# Substitutions in a minibinder against regulator of nucleoside diphosphate kinase

Target, the Rhodobacterales regulator of nucleoside diphosphate kinase: MAIPDVTGSTIPRHGKPEAGSGDCKCRLTKADRLGIERFLSFAGNSSVAYSQLMLDLLYQKLQVAVAIEGAAPSDVATFGSYISCVVDGKDIESGVLSFGLVTRAGEIPIHSLLGATLIGMSTGQRTKLLSEDGTTRSLVVTQVGAPFTV

Starting minibinder, 65 residues: SARARRLKRTFMLLQEQFMEQLMNALEEEEDEESEEEKAARVRRAGRFLGRLRPRYERLWRRAAA

Predicted structure:
Amino acid sequence: MAIPDVTGSTIPRHGKPEAGSGDCKCRLTKADRLGIERFLSFAGNSSVAYSQLMLDLLYQKLQVAVAIEGAAPSDVATFGSYISCVVDGKDIESGVLSFGLVTRAGEIPIHSLLGATLIGMSTGQRTKLLSEDGTTRSLVVTQVGAPFTV
Amino acid sequence: SARARRLKRTFMLLQEQFMEQLMNALEEEEDEESEEEKAARVRRAGRFLGRLRPRYERLWRRAAA
């Protein structure tokens, strides 16, 4: 008796290589790139001990981000955007993306792990939210744009 | 030590995420970026990773067991 050589050996492929809108891609306007560069320069001369992971996330975005040639699309997270996202499929985080050194209520500072992860993402995109302890959480951007004013 | 293991894992995750973002950017820009611009992006990314690894290695070595 011979063992068949094709029992379940092939895995059906999707019709496409990857899901489309879920890609982890970063797009930055010129203004946002300059703001990130300015912050990184400030952080390098500061006595404040910023998270090295956060700094590296910002440095990474400067290396890989696609340039936005004009006005940012309304669904791209930029400086001053209101952003809503879901962490681990259940925890809602929201606020206005900010370069401010002093965090105000309702702001998501770019010098946080969340803020550094969000800048340049678009509505519907998914990514891993990295933690200092070497774990990850899932992050989905659910809304970008006009702030909720109620 | 537990701290050293966490730092090593953090570096590996950061590198993985970086490579995913780089690959996605290269695929998305195929029609609008020249081959020279794509090559420059890859070289820049390589230099960044080359600086990142030694920094994390120092951190996890300092995390004494």
């Amino acid at each position: 008796m011979a063992i068949p050589d094709v029992t379940g050996s092939t895995i059906p492929r999707h019709g496409k290589p990857e899901a489309g809108s879920g890609d982890c891609k970063c797009r930055l306007t010129k203004a946002d790139r300059l703001g990130i560069e300015r912050f990184l320069s400030f952080a390098g001369n500061s006595s404040v001990a910023y998270s090295q992971l956060m700094l590296d996330l910002l440095y990474q975005k400067l290396q890989v981000a696609v340039a936005i040639e004009g006005a940012a699309p309304s669904d791209v997270a930029t400086f001053g955007s209101y952003i809503s996202c879901v962490v681990d499929g259940k925890d809602i985080e929201s606020g206005v993306l900010s370069f401010g050194l002093v965090t105000r209520a309702g702001e998501i500072p770019i010098h946080s792990l969340l803020g550094a992860t969000l800048i340049g993402m678009s509505t519907g995109q998914r990514t891993k939210l990295l933690s200092e302890d070497g774990t990850t959480r899932s992050l989905v951007v659910t809304q970008v744009g006009a702030p909720f004013t109620v | 030590s537990a701290r050293a293991r966490r730092l090593k894992r953090t570096f590996m995750l950061l590198q993985e995420q970086f490579m995913e973002q780089l690959m996605n950017a290269l695929e998305e820009e195929e029609d609008e970026e020249s081959e020279e611009e794509k090559a420059a992006r890859v070289r820049r990314a390589g230099r960044f990773l080359g600086r990142l690894r030694p920094r994390y290695e120092r951190l996890w070595r300092r995390a004494a067991a």

The site centred on a target helix spanning Q52 to V64, flanked by a loop around C24 and K25 and by strands and a turn from T127 to T136. The binder addressed it with two helices. All structures were predicted, and all effects on binding were computed from them rather than measured. Each round altered the running best, initially the starting design.

## Round 1: E29D

After E29D, predicted binding stayed about as before. Neither acid made a lasting target contact from this binder loop position, which may explain the indifference, although the pose shifted. The substitution was not kept.

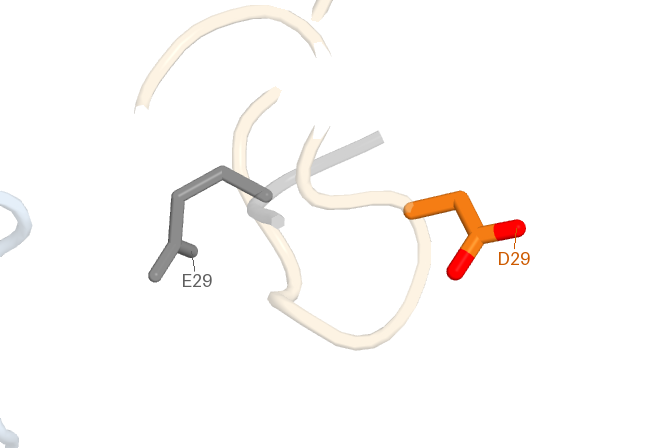
Binder E29D, old side chain gray and new orange, with the old binder laid onto the new pose and no target residue (otherwise blue) near enough to draw. In every panel, a dashed line is a polar contact in that particular model; a bond that most other predictions lack is treated as absent in the text.

## Round 2: N24F

Given N24F, the variant was expected to roughly equal the running best. On binder helix 1, N24 had hydrogen-bonded to the backbone of target C24, whereas phenylalanine rested against that residue. Packing apparently compensated for the lost bond, and N24 stayed.

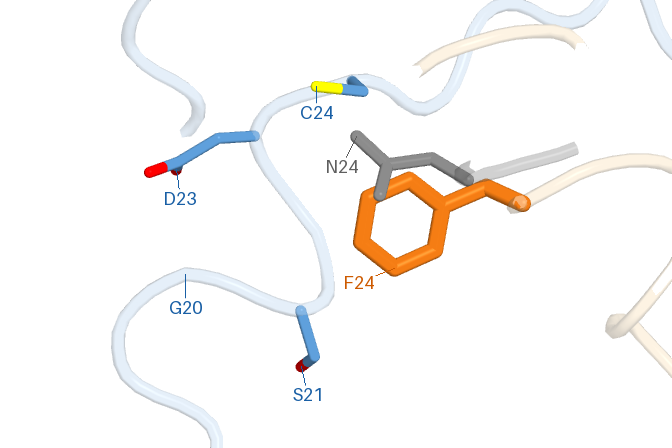
Binder N24F beside target G20, S21, D23 and C24.

## Round 3: E16V/F48I

The E16V/F48I variant was compared with the running best, and its predicted binding was far worse. Binder E16, on helix 1, had formed a salt bridge with target K128, while F48, on helix 2, lay against target Y59, Q60 and Q63. The variant lacked both the charge and the ring and could not be placed reliably. This round could not separate their effects.

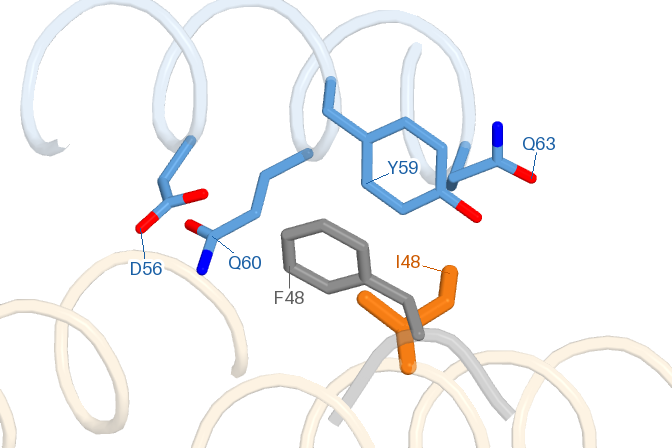
Binder F48I with target D56, Y59, Q60 and Q63.

## Round 4: F48I

F48I alone gave a binder predicted to be far looser than the running best. Again no dependable pose emerged, so this substitution sufficed for a large loss. Branched isoleucine probably could not replace the broad ring spanning target Y59, Q60 and Q63.

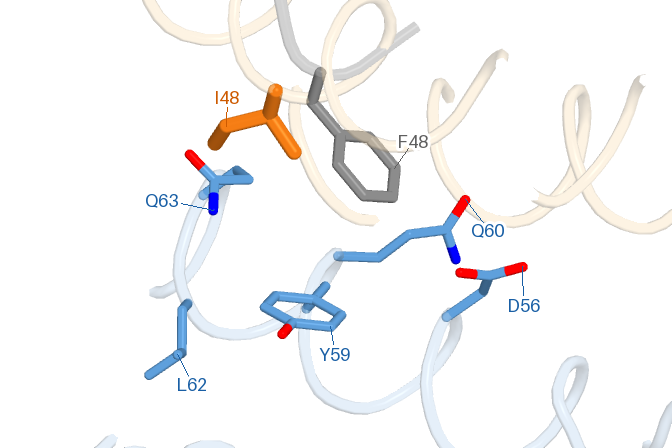
Binder F48I, laid onto the earlier pose, with target D56, Y59, Q60, L62 and Q63.

## Round 5: F18R

Against the running best, F18R came out far worse in computed binding. F18, on binder helix 1, had covered target Q60, Q63 and V64, and the variant's placement was uncertain. A charged group was plausibly costly to bury beside the target's valine.

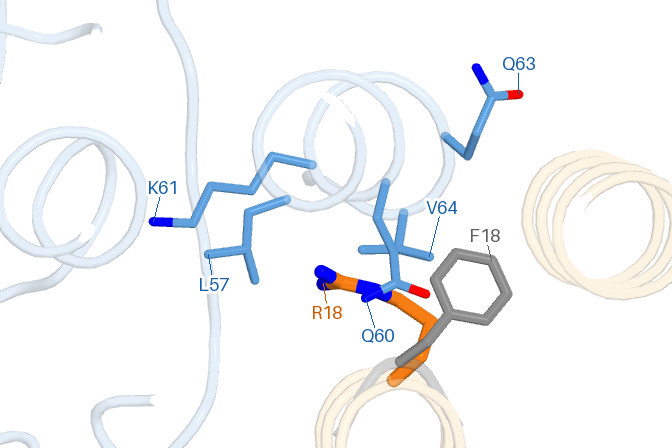
Binder F18R with target L57, Q60, K61, Q63 and V64.

## Round 6: E16Y

With E16Y in place, the target was predicted to be engaged less well. The salt bridge to target K128 gave way to no persistent contact, and binder R44 lost its hydrogen bond to the target Q63 backbone. The cost may have come from accommodating a bulky ring as much as from losing the bridge.

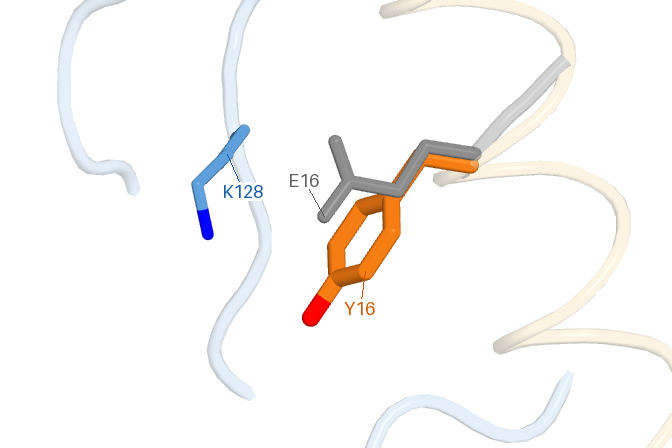
Binder E16Y with target K128.

## Round 7: R6L/Y56Q

After R6L/Y56Q, the binder was predicted to hold far more loosely. R6, on binder helix 1, had leaned on target D133, and Y56, on helix 2, had hydrogen-bonded to target D56. Glutamine may have been too short to preserve that bond, but with two substitutions and no trustworthy pose, the cause remained open.

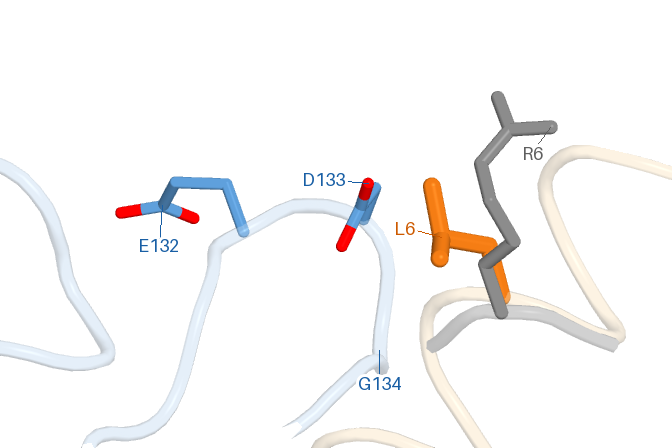
Binder R6L with target E132, D133 and G134.

## Round 8: L14I/R55S

Given L14I/R55S, binding was expected to fall short of the running best. L14, on binder helix 1, had nestled among target L53, L57 and L130, while R55, on helix 2, formed a salt bridge with target D56. The new contacts were uncertain. Altered branching among the leucines, the missing charge, or both could have been responsible.

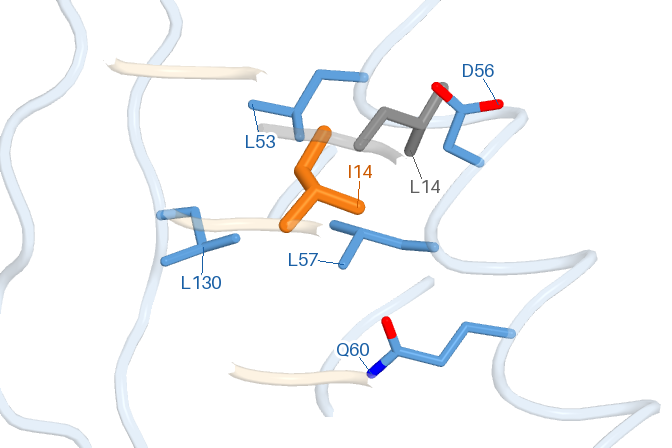
Binder L14I with target L53, D56, L57, Q60 and L130.

## Round 9: A25D

The A25D variant was assessed, and its modelled binding was judged far worse. A25, on binder helix 1, had only grazed target V64 and V66, yet the variant found no convincing pose. Aspartate probably brought charge and extra bulk too close to those nonpolar side chains. The starting design remained the running best.

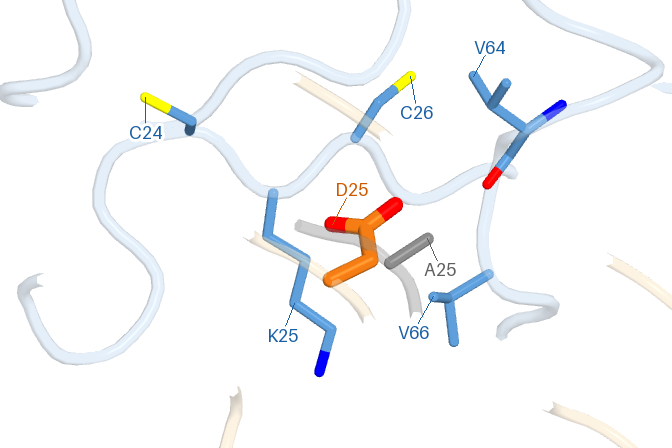
Binder A25D with target C24, K25, C26, V64 and V66.

## Round 10: R6Q

R6Q yielded a binder predicted to be tighter than the running best. Arginine and glutamine both packed against target D133, so the contacts did not explain the gain. A positive charge was evidently unnecessary beside this acidic turn. R6Q was carried forward.

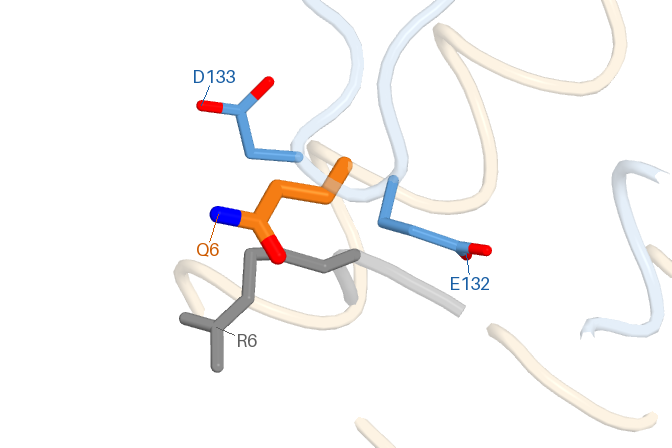
Binder R6Q with target E132 and D133.

## Round 11: F18Y/E28H

Relative to the running best, F18Y/E28H was computed to bind worse and was dropped. Binder Y18 kept target Q60 and V64 but lost Q63. In the binder loop, H28 exchanged a salt bridge with target K25 for a hydrogen bond to the target G22 backbone.

The pose also moved. Binder M23, N24 and R41 gained packing against target I11, C24 and V64 respectively, while binder Q21 lost target C24 and binder L22 lost target V64. Neither substitution could be blamed alone.

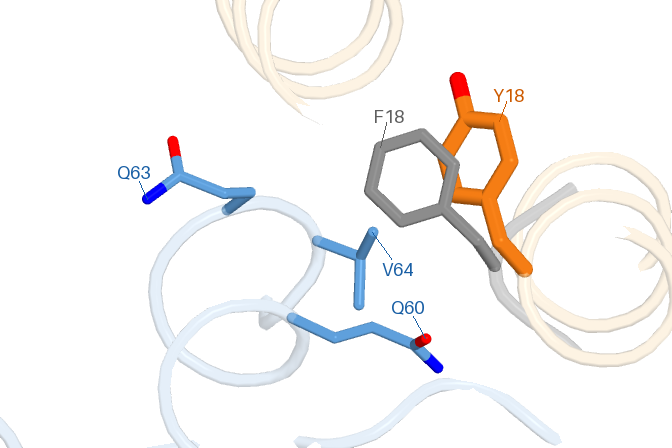
Binder F18Y with target Q60, Q63 and V64.

## Round 12: E57D

With E57D in place, predicted binding was worse, so E57 stayed. Neither residue made a stable target contact from binder helix 2, but the pose shifted. Binder Q17 gained a hydrogen bond to target Q60, binder R41 met target V64, and binder Q21 left target C24. The effect was presumably indirect, perhaps reflecting aspartate's lower helix propensity.

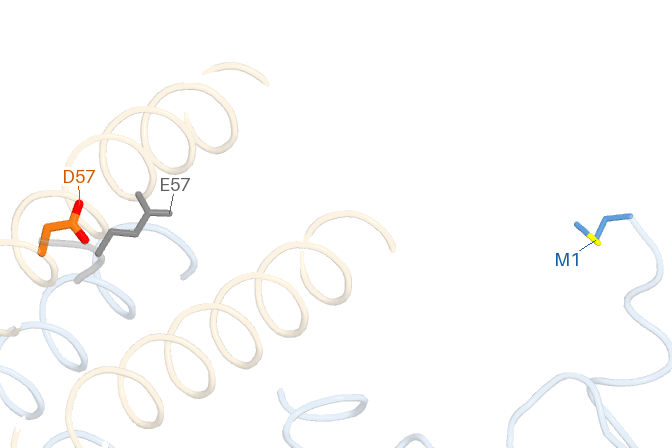
Binder E57D with target M1.

## Round 13: Q21M

After Q21M, the binder was predicted to bind tighter. Q21, on binder helix 1, had touched target C24 and V64. Methionine kept both and added target C26 and K61. Its flexible, nonpolar chain seemed better suited to the space between the target's loop and helix. Q21M joined R6Q in the running best.

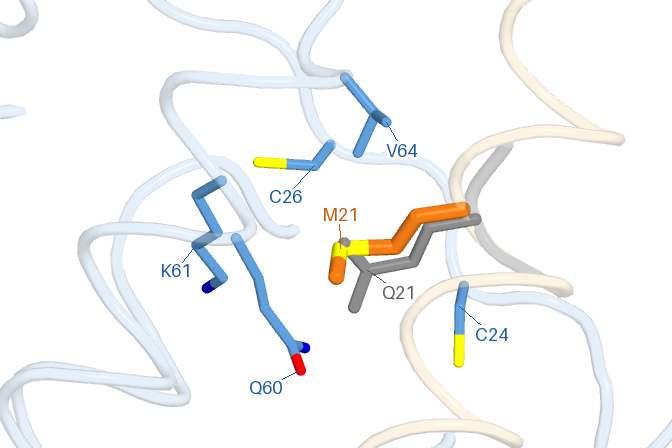
Binder Q21M with target C24, C26, Q60, K61 and V64.

## Round 14: L14N

Given L14N, the variant was expected to fall far short of the running best. Binder L14 had contacted target L53, L57, Q60 and L130, and with asparagine no reliable complex emerged. A polar amide among three leucines would probably shed water without finding replacement hydrogen bonds. L14 was retained.

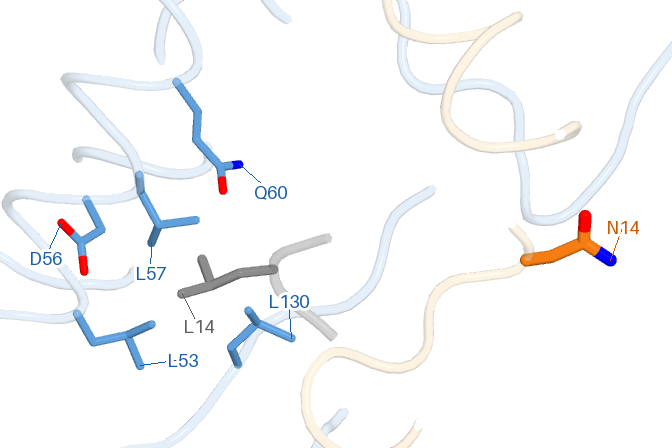
Binder L14N, laid onto the earlier pose, with target L53, D56, L57, Q60 and L130.

## Round 15: E16D

The E16D variant was weighed against the running best, and its predicted binding was about equivalent. In this background binder E16 only brushed target K128, so there was apparently little to lose when aspartate made no regular contact. Binder E28 also lost its packing against target V66. E16D was not adopted.

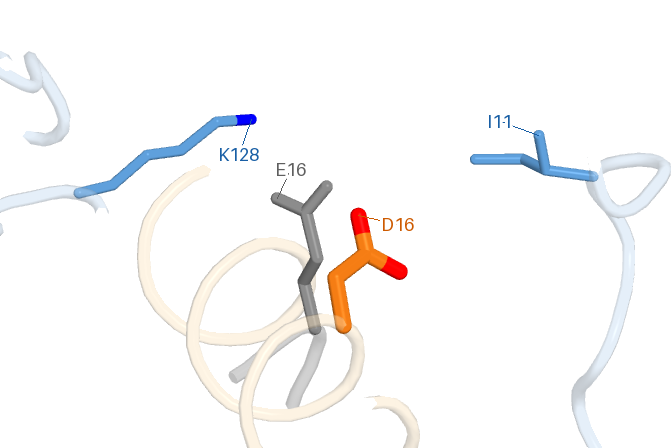
Binder E16D with target I11 and K128.

## Round 16: F18L/E28D

F18L/E28D produced a binder predicted to be tighter than the running best, and both substitutions were kept. Binder L18 remained a nonpolar partner for target Q60 and V64 but gave up Q63. Where binder E28 had rested on target V66, D28 packed against target K25 and formed a salt bridge with it. Binder R41 gained packing against target V64, and binder R44 a hydrogen bond to the target Q63 backbone. The smaller side chains may have let these neighbours settle, but neither substitution was tested alone.

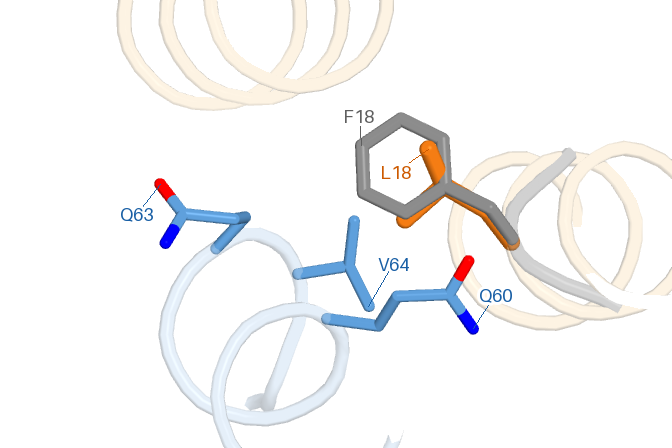
Binder F18L with target Q60, Q63 and V64.

## R6Q/F18L/Q21M/E28D

The best design overall combined these four substitutions and was predicted to bind far better than the start.

Final sequence: SARARQLKRTFMLLQEQLMEMLMNALEDEEDEESEEEKAARVRRAGRFLGRLRPRYERLWRRAAA

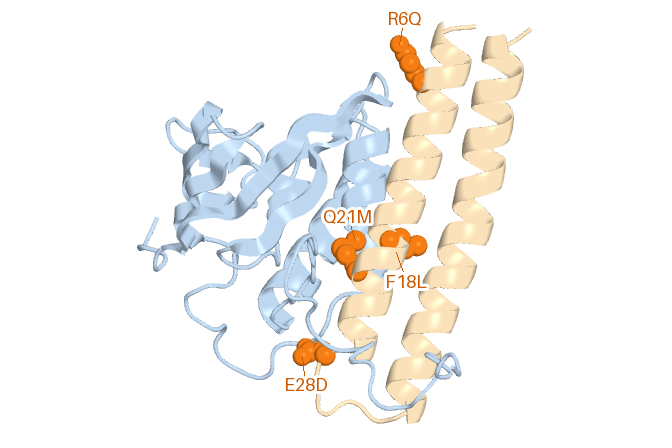
The final complex, target pale blue and binder pale orange, with the side chains changed by R6Q/F18L/Q21M/E28D as orange spheres.

## What this target wants from a binder

The predictions favored a nonpolar core on the binder: leucine at 14 against target L53, L57 and L130, methionine at 21 between target C24 and V64, and phenylalanine at 48 across target Y59, Q60 and Q63. Binder position 18 accommodated phenylalanine or leucine, the latter tested only alongside D28.

Around that core, they favored binder Q6 beside target D133. The best model also paired binder D28 with target K25, binder E16 with target K128, and binder R55 and Y56 with target D56, though the individual value of these bonds was not established.

The predictions disfavored a polar amide at binder position 14, arginine at 18, aspartate at 25 and isoleucine at 48, and less strongly tyrosine at 16 and aspartate at 57. Above all, they favored preserving the nonpolar packing and keeping new charges away from the surface around target V64.